Changes to a minibinder against Maturase K

The starting design, an 88-residue minibinder, sat with its first strand paired along a strand of the target, Maturase K from Rotaria sp. Silwood2 (the sequence may be one domain of it). All structures and outcomes here were computed from modelled interfaces, and none was measured.

Target sequence: MKSYENISNNFPGGLFKSVTKISLFDERPFQHEFFLKISQSFPLLEQLTIANLRTQNKKSDDDNNEHQPIIKYPHLTKLYLINAHDDYIQQFLLHSKSFLTNYISLSVKYSTLYRVTNDFAREQTRINSVKIKHFFLVGRTIFSKDFCEYFPNL

Starting design: SDDPNTETVDAVVLHRNDEGNRLVADVRFDFRPLSDRVVRVDVFIDLTRTPERNRASFGRLVIGDSLEFIRLELGPERRARTTIFVRR

Binder residues D10, V12 and L14 made backbone hydrogen bonds to target G139, L137 and F135, respectively. On one face of this pairing, binder L14 lay against target F135, F143, F147 and L154, while binder V12, V24 and R49 also touched F143. On the other, binder A11, V13, F29 and I63 gathered around target F136. At the margins, binder H15 rested on target H134, R22 bonded to the backbone of target L154, and D65 in the binder's helix hydrogen-bonded to target Q47 and T49. Each step changed the binder's parent sequence, meaning the best design up to that point.

Step 1. F29->E with D65->E sent predicted affinity sharply down. The variant could not be placed reliably on the target, so its contacts were unknown. Trading the ring that met target F136 for a carboxylate may have put charge in a greasy spot, and the longer acid at 65 may have fitted target Q47 and T49 differently. Their shares could not be separated.

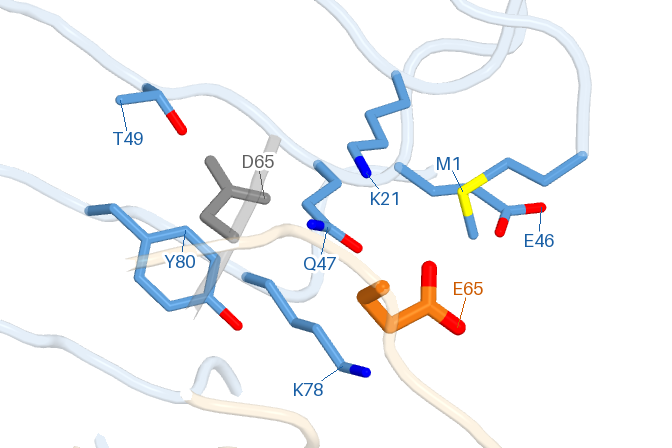
D65->E laid onto the parent's pose near target K21, Q47, T49 and Y80, with the old side chain gray, the new one orange and target residues blue. These views use one predicted model apiece and draw its polar contacts as dashes; the discussion ignores those that don't recur across predictions.

Step 2. L14->P seemed to diminish predicted affinity, and the binding mode became uncertain. Leucine had supplied both a backbone bond to target F135 and a side chain for the hydrophobic cluster beside it. Proline has no amide hydrogen to donate and a much shorter reach, so it probably compromised both roles.

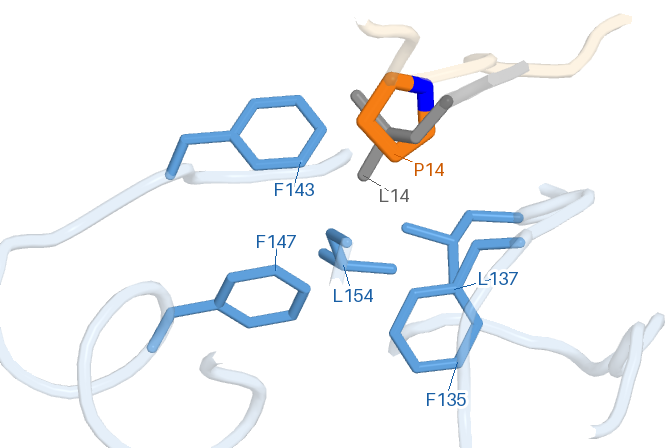
L14->P beside target F135, L137, F143, F147 and L154.

Step 3. With D10->G and S66->R, the modelled binder held the target far less firmly and found no dependable position. Glycine could in principle keep the backbone bond from D10 to target G139, but its flexibility may have loosened the strand. S66, in the helix, had made no consistent target contact. Either change could have been responsible.

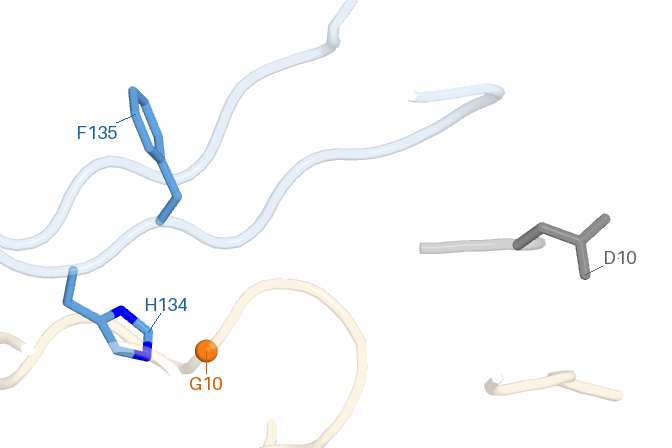
D10->G laid onto the parent's pose, with target H134 and F135.

Step 4. After V9->N, the predicted interface was plausibly less stable, and its geometry was unresolved. V9 had only grazed target V138, so little direct contact was at stake. Valine favors strand conformations much more than asparagine does, which may have mattered just ahead of the paired segment.

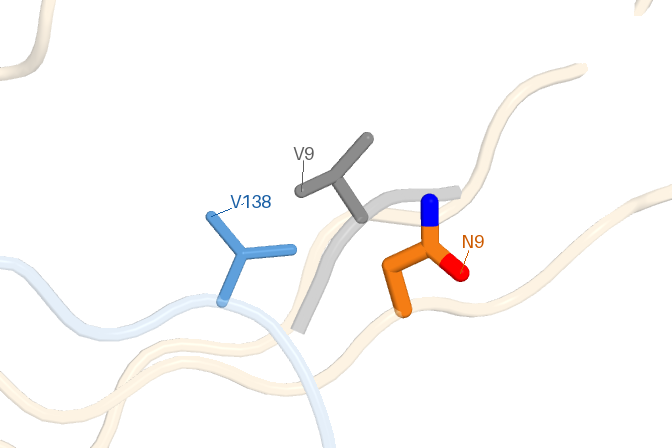
V9->N next to target V138.

Step 5. The computed affinity conferred by A11->F and G64->M trailed far behind that of the parent sequence, with no trustworthy arrangement of the complex. A11 had tucked its methyl group against target F136 and V138, and G64 had just brushed target Y80. Both changes added bulk close to the target, so crowding was a reasonable explanation, though neither was tested alone.

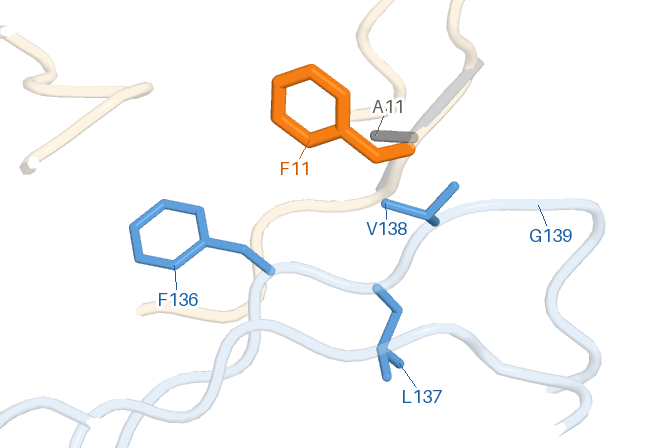
A11->F alongside target F136, L137, V138 and G139.

Step 6. For N5->G together with E19->D, predicted affinity fell steeply and the docking was ambiguous. Both were loop residues without a lasting hold on the target, and the contacts did not explain the loss.

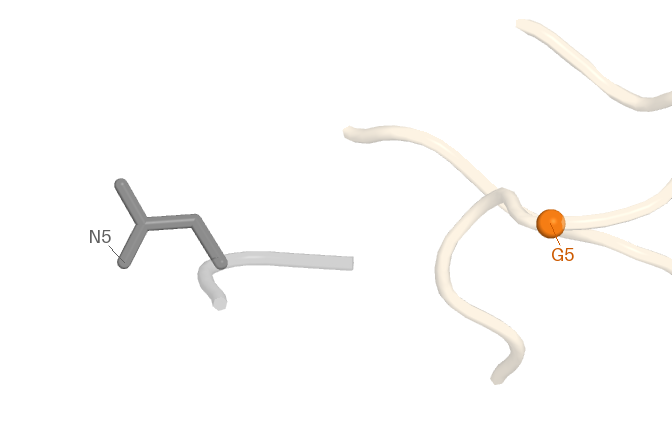
N5->G laid onto the parent's pose, with no target residue near enough to be drawn.

Step 7. S66->K appeared to weaken predicted binding greatly, leaving no well-defined complex. Serine had offered no persistent contact to lose. Since arginine here had accompanied a similar fall in step 3, a long, positive side chain may suit this part of the helix poorly, perhaps because of the nearby target K21.

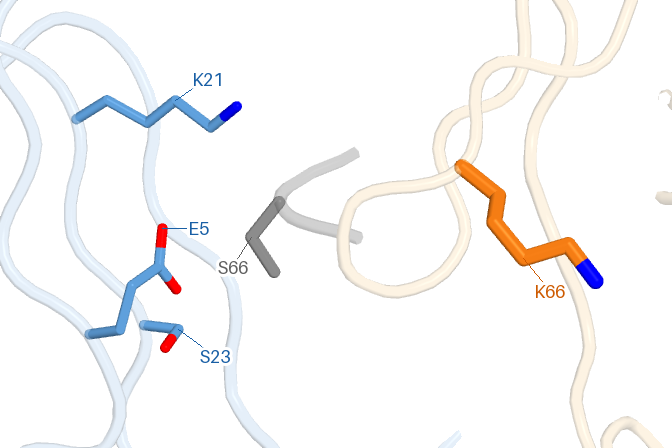
S66->K laid onto the parent's pose near target E5, K21 and S23.

Step 8. With N54->F, the binder was predicted to hold the target about as firmly as before, and the parent sequence was retained. Neither side chain at this helix position engaged the target consistently. The hydrogen bond from binder D65 to target T49 disappeared, which suggested that it contributed little.

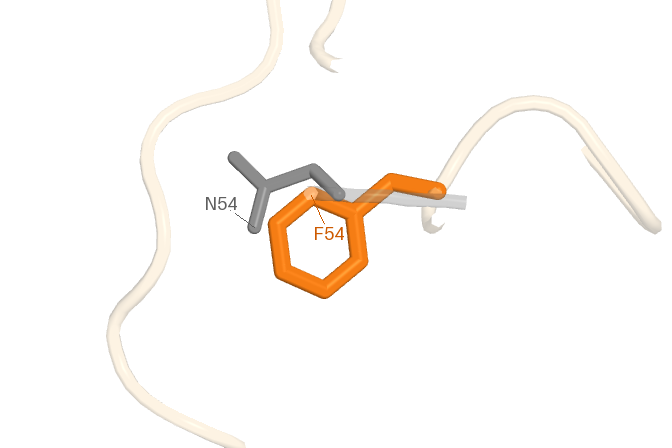
N54->F, with no target residue within drawing range.

Step 9. The modelled interface after A11->P was plausibly much less stable, and no clear binding position emerged. Alanine had packed against target F136 and V138 from between two residues bonded to the target's backbone. Proline there probably distorted the strand and disturbed the pairing on either side.

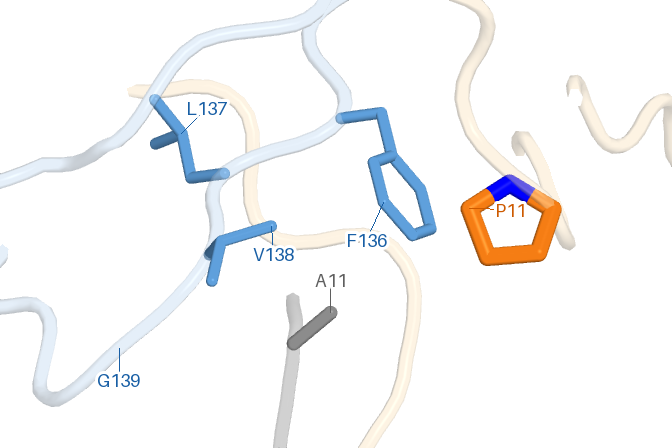
A11->P laid onto the parent's pose beside target F136, L137, V138 and G139.

Step 10. The affinity expected from D10->E and L14->Y fell short of the parent's, and the placement was again doubtful. Glutamate kept the charge at 10, where the bond to target G139 had come from the backbone. Tyrosine brought a larger ring and a hydroxyl to the spot where leucine had met target F135, F143, F147 and L154. A poor fit there seemed the likelier cause, although the pair left this unproven.

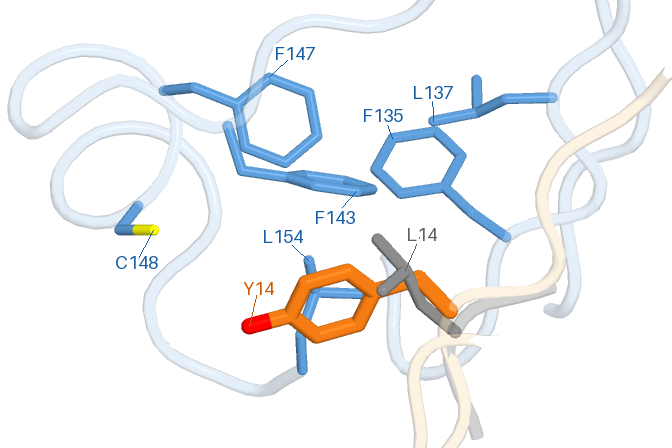
L14->Y among target F135, L137, F143, F147, C148 and L154.

Step 11. V12->T with R16->A brought a large drop in computed affinity, and the variant did not settle convincingly on the target. Threonine kept valine's branched shape but put a hydroxyl where a hydrocarbon had touched target F143. Alanine removed most of a side chain that had only skimmed target L154. Either loss, or both, could have mattered.

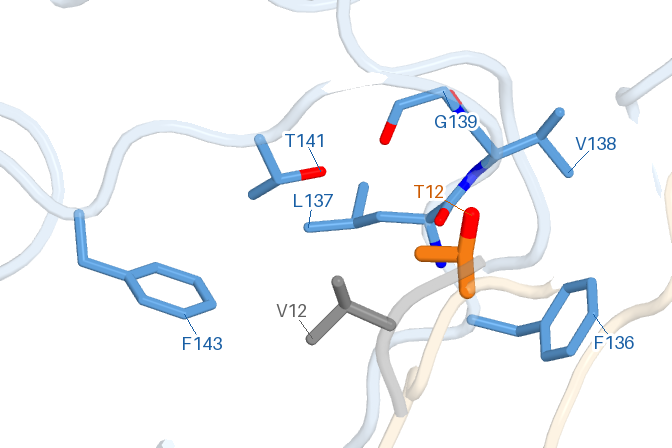
V12->T laid onto the parent's pose near target F136, L137, V138, T141 and F143.

Step 12. E77->R seemed to enhance predicted affinity, and the variant became the parent sequence. This loop position made no regular target contact with either charge. Elsewhere, binder H15 gained a hydrogen bond to target H134, while D65 again lost its bond to target T49. The benefit was presumably indirect, and the contacts did not show how it arose.

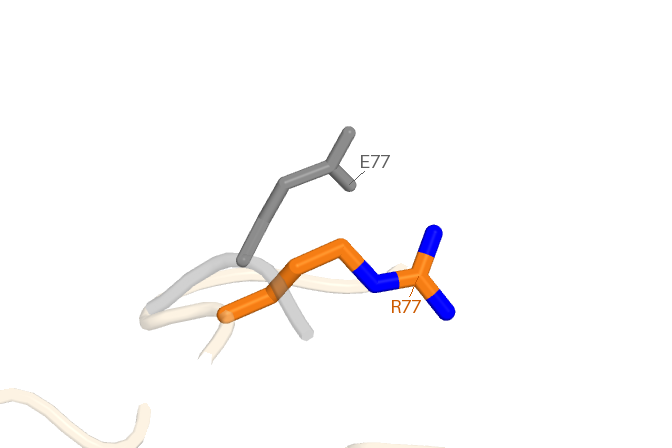
E77->R, with no target residue close enough to appear.

Step 13. With R55->E added to the new parent, the modelled binder held the target far less firmly, in no reliable orientation. R55 had not been a stable part of the interface, so the contacts gave no explanation. Reversing its charge may have unsettled the binder's own helix.

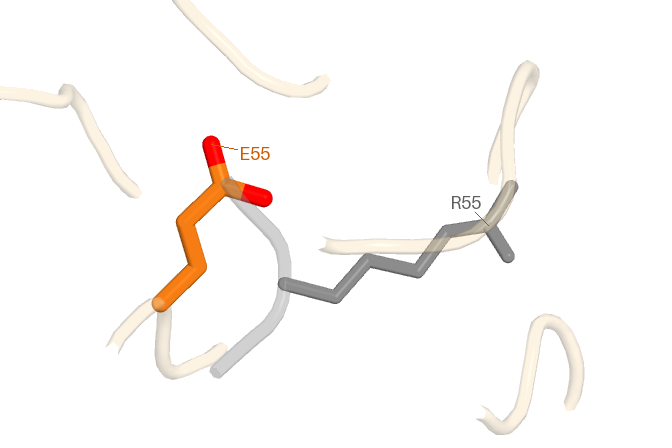
R55->E laid onto the parent's pose, with no target residue in range.

Step 14. After R49->M and D65->E, the predicted interface was plausibly far less stable. Methionine did not keep the contact that R49 had made with target F143. At 65, packing against target Y80 gave way to a salt bridge and packing with target K21 and a hydrogen bond to target T49, but the glutamate also came close to the like-charged target E5. Lost cover on F143 or that repulsion may have outweighed the new bonds. D65->E had now featured in two large losses, though never alone.

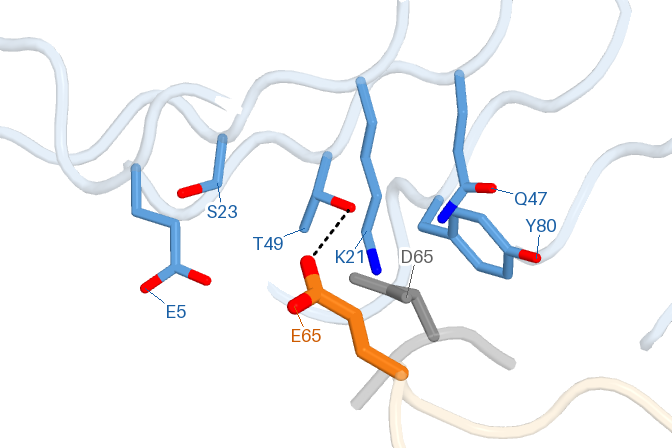
D65->E among target E5, K21, S23, Q47, T49 and Y80.

Step 15. The predicted affinity conferred by F29->L and N54->F far exceeded that of the parent sequence, and both changes were kept. Yet L29 gave up the contact with target F136, and F54 made no consistent target contact. The gains lay elsewhere: binder R16 packed against target N153, L61 against target H134, and D65 hydrogen-bonded to H134. Binder I63 left target F136, and D65 left target Y80. This suggested that the helix had reseated, perhaps because a smaller, still hydrophobic residue at 29 made room. N54->F alone had been neutral on the earlier parent, which pointed toward F29->L, but the two may have acted together.

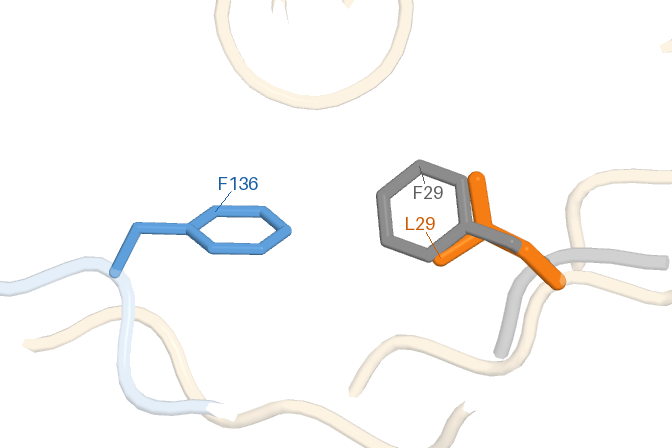
F29->L beside target F136.

The best design overall carried E77->R, F29->L and N54->F. It was predicted to bind far better than the starting design, through a confidently modelled interface.

Final design: SDDPNTETVDAVVLHRNDEGNRLVADVRLDFRPLSDRVVRVDVFIDLTRTPERFRASFGRLVIGDSLEFIRLELGPRRRARTTIFVRR

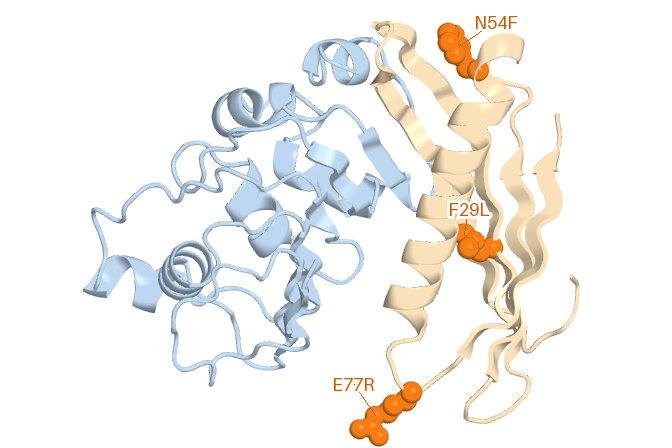
The whole final complex, with the target pale blue, the binder pale orange and the side chains that differ from the start as orange spheres.

On this target, the predictions favored a strand paired through binder positions 10, 12, 14 and 16 with target G139, L137, F135 and K133. Its side chains were mostly modest and hydrophobic: valine at 9, 12 and 13, alanine at 11 against target F136 and V138, and leucine at 14 in the aromatic cluster. Binder H15 added a hydrogen bond to target H134.

The helix supplied a second surface in the favored model. Binder L61 and D65 met target H134, F69 lay against target Y80, I82 and F136, and L72 against target T49 and Y80. Acidic E68 and E73 hydrogen-bonded to target Q47 and to Y80 and N83, respectively. The favored residues at 29, 54 and 77 all lacked lasting target contacts.

The predictions argued against proline in the paired strand, asparagine at 9, lysine at 66 and glutamate at 55. More tentatively, since these changes came in pairs, they disfavored large rings at 11 and 14, polar residues at 12 and 29, a longer acid at 65 and the loss of arginine at 49.